# Substitutions in a minibinder against a PIN domain-containing protein

The target was a PIN domain-containing protein from Gammaproteobacteria.

Target sequence: MISIDTNILVRVLTGDDKEQAAKAKRLFLDEHIYITKTVVLETEWVLRYAYAFSAAAIAGAFVKLLGQQNVTVEDTLHVAEATKLLQKGLDFADALHLICSQNHTFVTLDKKLKTKADNAGLETVRLL

Starting binder sequence: GLTREENFDLQFELFGLLNEGVTPEELAELIIALFRLMVPEPDEDTKEFLREIEEAGGDSEKIKSLLIDFGVDQVEKRVRSQ

Backbone model:
Amino acid sequence: MISIDTNILVRVLTGDDKEQAAKAKRLFLDEHIYITKTVVLETEWVLRYAYAFSAAAIAGAFVKLLGQQNVTVEDTLHVAEATKLLQKGLDFADALHLICSQNHTFVTLDKKLKTKADNAGLETVRLL
Amino acid sequence: GLTREENFDLQFELFGLLNEGVTPEELAELIIALFRLMVPEPDEDTKEFLREIEEAGGDSEKIKSLLIDFGVDQVEKRVRSQ
């Protein structure tokens, strides 16, 4: 099992630089891949900021990654649920923080985050 | 069906379509056609998903939400069966 960085993941998801994308794709076809949740988080930011991907496009890419039988993502169930929240309008970093904290009270000063979390059915968020 | 490489490429094309200017009806039709090709014997969850896609009609946001929710649910089902 190998672990990959954000650059390899971005190449396979975007196809940008066809030679590097082909190498990255071959790696995904031939290997067992481990991806840390921090690489997933960084990848979301890169796809949004550098490639102007919509939330739906990023969520679709992550569902596809999570569905690969040879890919293991750190805290897979948390990342999967955060991906649902991304499609529903939450910032991905916020979604991941909330999902990873769902066994605790998550305290925030951000009223908009509290409102979005309530609308998403998360009952563990408290506005300070 | 499709080879593993072809399936990998097809999933990436679906990702691109979520980001493209296809009509909602074209997106729904493509999703249904691809599932018929790739999953000739769908289980009940897949049948319900496809029915919901058809019922969404021209509602692009509903179709995108259904696709993401179905994908996440399939991942979760697989992980929990381990």

All structures and binding effects were computed rather than measured, and would need experimental confirmation.

## Binder helix 1 near target Ala57 and Gly60

In trial 1, glutamate in place of Asn19 was a predicted improvement on the starting design. Both side chains hydrogen-bonded to target Ser54 and rested against Ala57, so the contacts did not explain the gain. The variant became the reference, the best design so far and the basis for further substitutions.

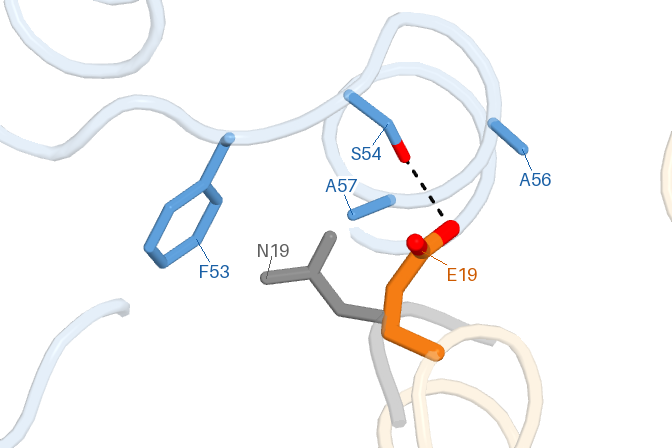
Glutamate (orange) in place of Asn19 (gray), with target Phe53, Ser54 and Ala57 in blue. Only one of the repeated predictions is pictured each time, with dashes for its possible hydrogen bonds; the text counts only contacts that most of the models share.

Trial 2 put glycine in place of Phe15, and the binder was predicted to grip far more loosely than the reference. The ring had covered target Gly60, Val63 and Lys64, and without it no reliable binding arrangement emerged. In this sequence context, the ring's packing or its support of the helix apparently mattered.

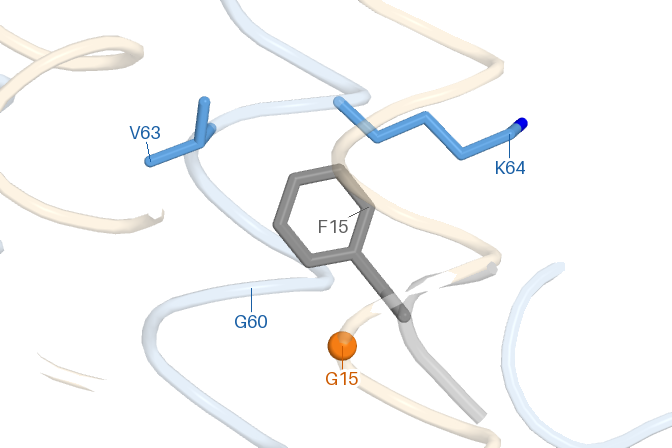
Glycine in place of Phe15, overlaid on the earlier pose, with target Gly60, Val63 and Lys64.

## The central contacts of binder helices 1 and 4

Trial 3 combined serine in place of Phe15 with leucine in place of both binder Lys64 and Val75, weakening the modelled interface. Ser15 made no lasting contact, Leu64 only grazed target Ala56 and Gln87, and Leu75 still met target Leu66. Loss of the ring may have contributed, although no substitution was isolated.

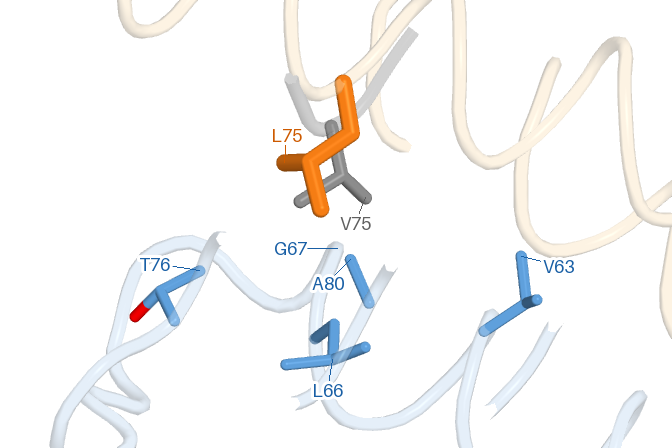
Leucine in place of Val75, with target Leu66, Gly67 and Thr76.

In trial 4, glutamate in place of Val72 greatly weakened the predicted association relative to the reference. This helix 4 valine had lain against target Ala80 and Lys84, and the variant could not be placed confidently. Burying a carboxylate there probably cost more than the nearby lysine could repay.

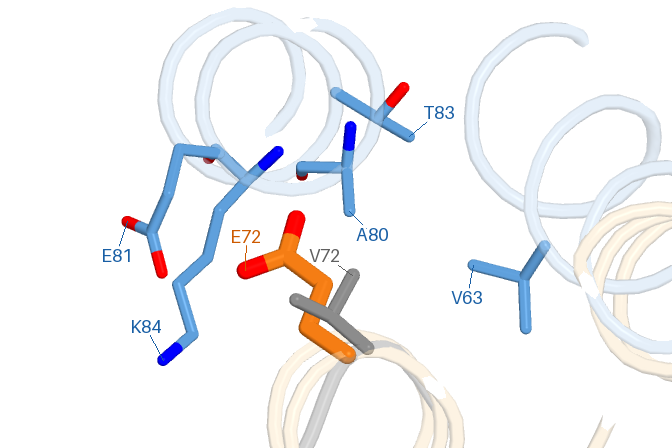
Glutamate in place of Val72, overlaid on the earlier pose, with target Ala80, Glu81 and Lys84.

Trial 5 introduced methionine in place of Phe12, glycine in place of Phe15 and arginine in place of Leu30. Predicted binding far surpassed that of the reference, and all three were carried forward. Met12 kept the contact with target Lys64 but not Leu13, Gly15 only brushed the target, and Arg30 on helix 2 made no steady contact.

Elsewhere, binder Arg4 and Asn7 gained hydrogen bonds to the backbone of target Glu31 and Gly67, respectively, while binder Glu19 lost its bond to target Ser54. Helix 1 may have settled differently. Because Gly15 alone had been harmful, its effect appeared to depend on the accompanying substitutions.

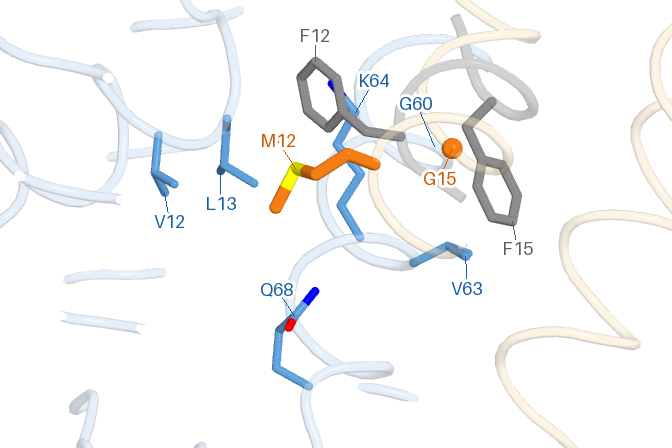
Methionine in place of Phe12 and glycine in place of Phe15, with target Leu13, Gly60 and Lys64.

## The ends of the interface

In trial 6, the binder with lysine in place of Arg4, tryptophan in place of Phe8 and alanine in place of Leu18 was expected to bind far less avidly than the reference. Lys4 lost the hydrogen bonds to the backbone of target Leu29 and Glu31. Phe8 had nestled among target Val12, Lys25, Phe28, Leu29 and Gln68, whereas the bulkier tryptophan retained only Gln68. Ala18 no longer reached target Ala56 or Gly60. Any of these losses could have contributed.

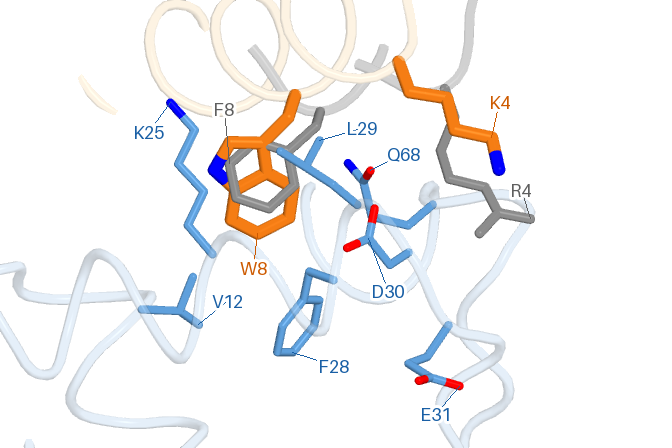
Tryptophan in place of Phe8 and lysine in place of Arg4, with target Phe28, Leu29, Glu31 and Gln68.

In trial 7, isoleucine in place of Glu76 was a large predicted setback. The glutamate, on helix 4, had leaned on target Leu77 near the like-charged Glu81. Removing that charge might have relieved repulsion, yet no dependable complex resulted, suggesting that the glutamate's contribution outweighed any such penalty.

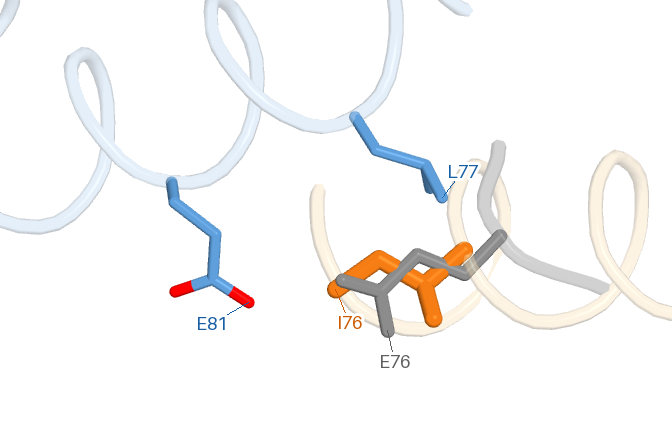
Isoleucine in place of Glu76, with target Leu77 and Glu81.

Once trial 8 had put methionine in place of Arg4, aspartate in place of Glu19 and valine in place of Glu76, the predicted grip was much looser than that of the reference. Met4 lacked arginine's hydrogen bonds, although Val76 still touched target Leu77. In the reference, Glu19 met target Phe53 and Ala57 and formed a salt bridge with target Lys64. Aspartate, perhaps too short, did neither.

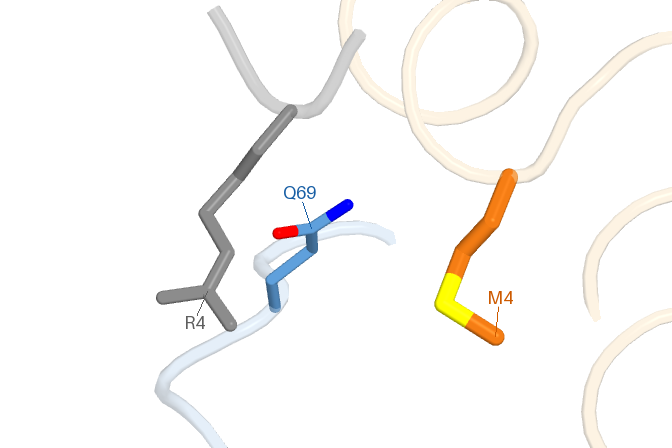
Methionine in place of Arg4, with target Gln69 and the old binder overlaid on the new pose.

## Packing around target Val63 and Leu66

In trial 9, alanine in place of Val75 strengthened the modelled interface and was kept in the reference. Alanine preserved the contact with target Leu66. Binder Val72 now reached that leucine too, and binder Leu14 and Leu67 met target Val63, although binder Asp69 left target Lys84. The smaller side chain plausibly let both helices sit closer to the target.

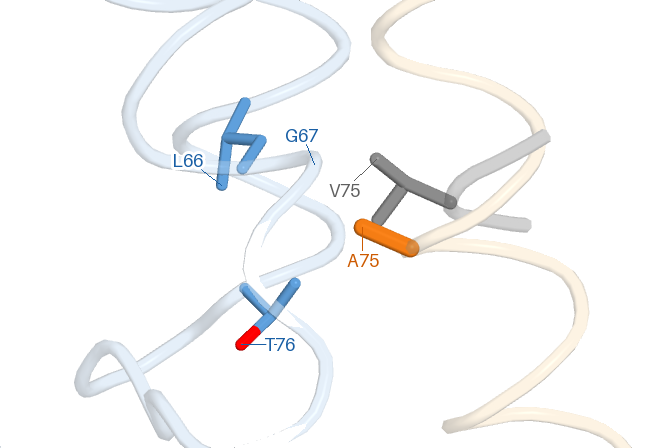
Alanine in place of Val75, with target Leu66, Gly67 and Thr76.

In trial 10, phenylalanine in place of Leu18 weakened the predicted association relative to the reference. Leucine had covered target Ala56 and Gly60, whereas the ring lay over Ala59, Gly60 and Val63. Binder Leu14 lost target Val63 and binder Ile68 lost target Ala59, suggesting that the ring displaced its neighbours.

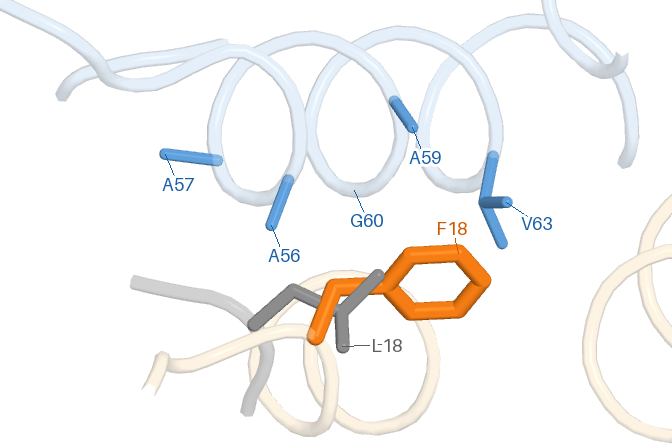
Phenylalanine in place of Leu18, with target Ala56, Ala59, Gly60 and Val63.

Trial 11 combined aspartate in place of Glu5, valine in place of Ile68 and glutamate in place of Ala75. Predicted binding trailed far behind that of the reference, with no convincing bound arrangement. Glu5 had formed a salt bridge with target Lys25, and Ile68 had touched target Ala59 and Gln87. Shortening either could have hurt, as could placing a charge against target Leu66.

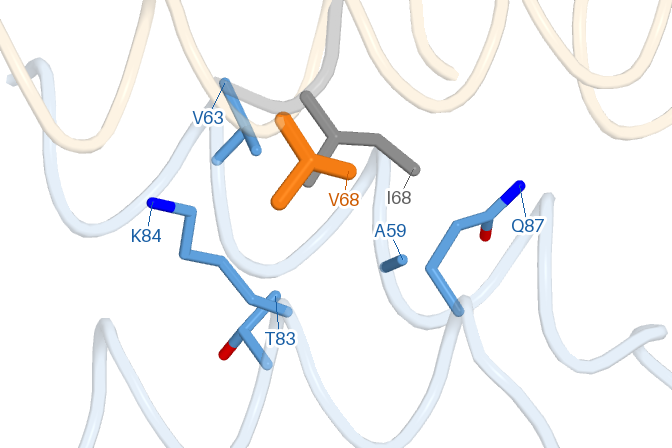
Valine in place of Ile68, with target Ala59 and Gln87.

## The nonpolar face of binder helix 1

In trial 12, the binder with leucine in place of Phe8, methionine in place of Leu18 and asparagine in place of Glu76 was expected to bind much less avidly than the reference. Its position on the target was uncertain. Possible causes included removal of the ring beside target Phe28 and of the charge on Glu76, which in this reference paired with target Lys84.

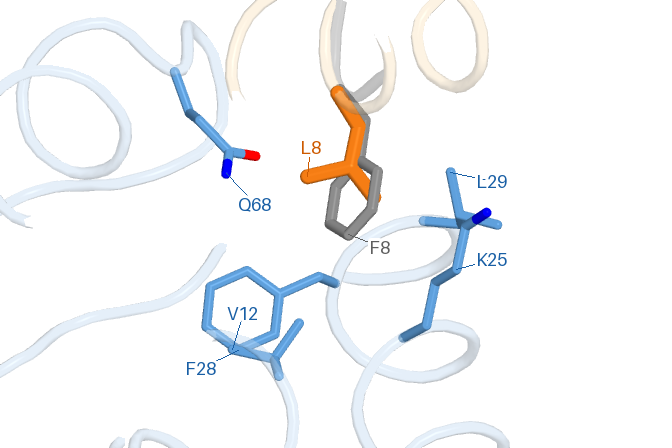
Leucine in place of Phe8, with target Val12, Phe28 and Leu29.

In trial 13, leucine in place of Met12 was predicted to be a major setback. Methionine had lain along target Lys64, and the variant had no well-defined docking position. Since phenylalanine had also made that contact, shape seemed to matter beyond hydrophobicity alone.

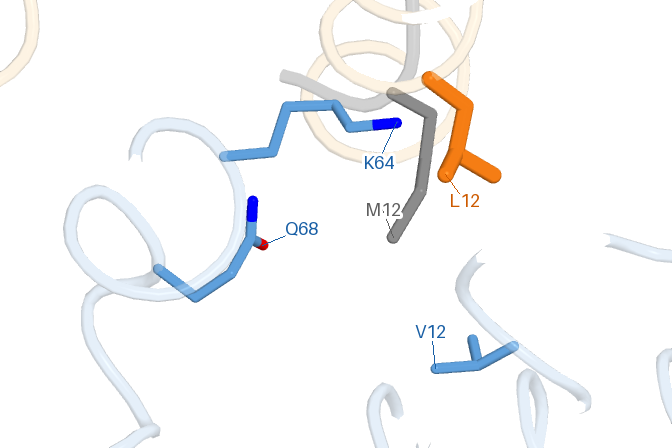
Leucine in place of Met12, with target Val12, Lys64 and Gln68.

Once trial 14 had put glutamate in place of Met12 and methionine in place of both Leu14 and Leu18, the predicted grip was far looser than that of the reference. The original residues had met target Lys64, Val63, Gly60 and Ala56. No reliable complex emerged, possibly because added charge and altered shapes disrupted this nonpolar strip.

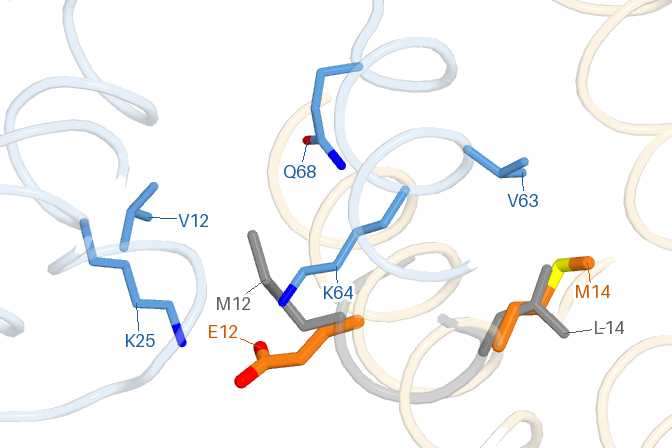
Glutamate in place of Met12 and methionine in place of Leu14, with target Val63 and Lys64.

## Polar contacts and the adjoining core

Trial 15 introduced serine in place of Gln11, glutamine in place of Leu67 and aspartate in place of Glu76, greatly weakening the modelled interface. Ser11 gained a hydrogen bond to the backbone of target Gly67, but binder Gln67 scarcely reached target Val63, and Asp76 lost target Leu77, Ala80 and Lys84. Negative charge at position 76 seemed insufficient without glutamate's length.

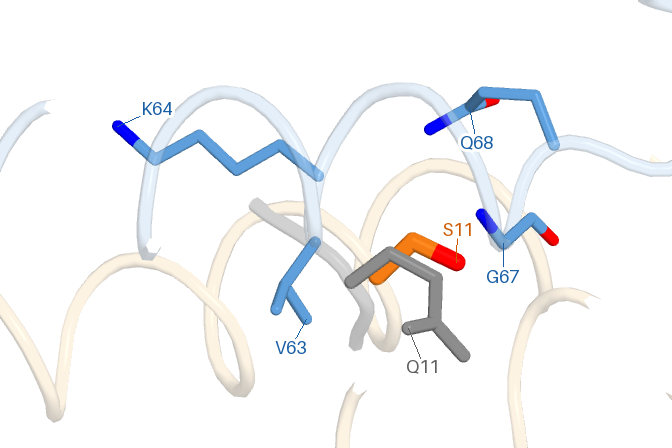
Serine in place of Gln11, with target Lys64 and Gly67.

In trial 16, lysine in place of Arg4, isoleucine in place of Leu14 and arginine in place of Glu76 sharply weakened the predicted association relative to the reference. The variant could not be positioned reliably. Charge reversal beside target Lys84, altered packing at target Val63 and loss of Arg4's hydrogen bonds were all plausible causes.

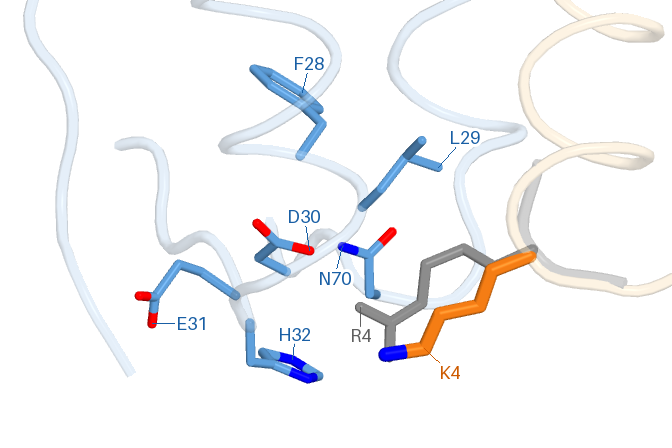
Lysine in place of Arg4, with target Leu29, Glu31 and Asn70.

In trial 17, predicted binding with alanine in place of Glu61 resembled that of the reference. Neither side chain at this helix 4 position engaged the target steadily, and the substitution was not retained.

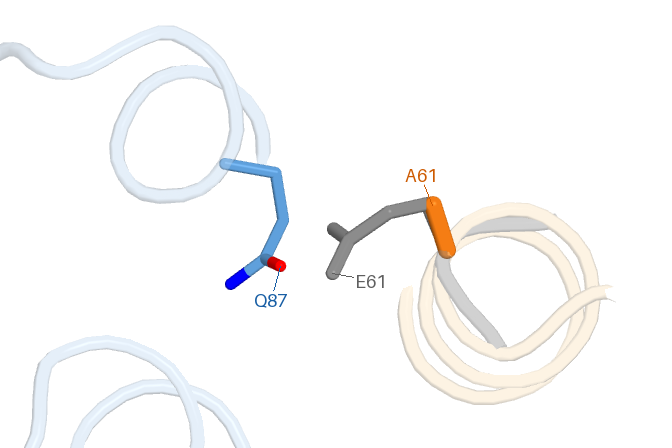
Alanine in place of Glu61, with target Gln87.

In trial 18, the binder with phenylalanine in place of both Gly15 and Val72 and isoleucine in place of Leu18 was expected to bind far less avidly than the reference. No trustworthy arrangement emerged. Val72 had fitted among target Leu66, Ala80, Thr83 and Lys84, where a ring may have been too large, although the helix 1 substitutions could also have contributed.

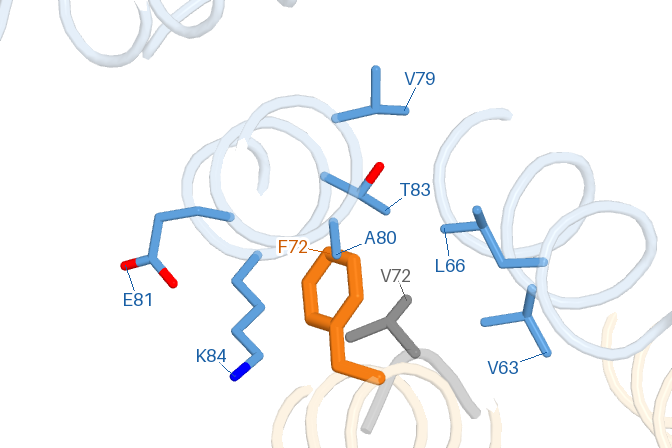
Phenylalanine in place of Val72, overlaid on the earlier pose, with target Leu66, Ala80, Thr83 and Lys84.

## The whole interface

The best design came from trial 9 and was predicted to bind far better than the starting binder. It carried Met12, Gly15, Glu19, Arg30 and Ala75.

Final binder sequence: GLTREENFDLQMELGGLLEEGVTPEELAERIIALFRLMVPEPDEDTKEFLREIEEAGGDSEKIKSLLIDFGVDQAEKRVRSQ

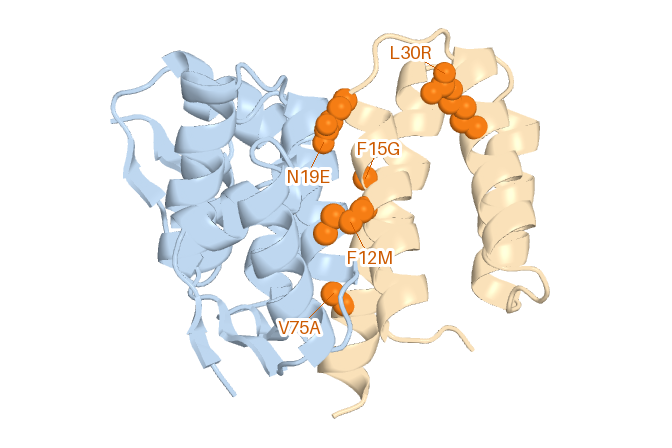
The final complex, with the target pale blue, the binder pale orange and side chains that differ from the start as orange spheres.

On binder helix 1, the predictions favored arginine at position 4 to hydrogen-bond to the target backbone, phenylalanine at 8 beside target Phe28, and acidic residues at 5 and 9 facing target Lys25, though none was tested alone. Single substitutions supported methionine at 12, leucine at 18 and glutamate at 19. Glycine at 15 was favored only together with Met12 and Arg30.

On helix 4, they favored compact nonpolar residues, valine at 72 and alanine at 75, against target Leu66, and glutamate at 76 reaching target Leu77 and Lys84. Binder Leu14, Leu67 and Ile68 completed the packing around target Val63 and Ala59. The predictions argued against charge at 72 and probably 75, a ring at 18 and possibly 72, and every replacement tried for Glu76.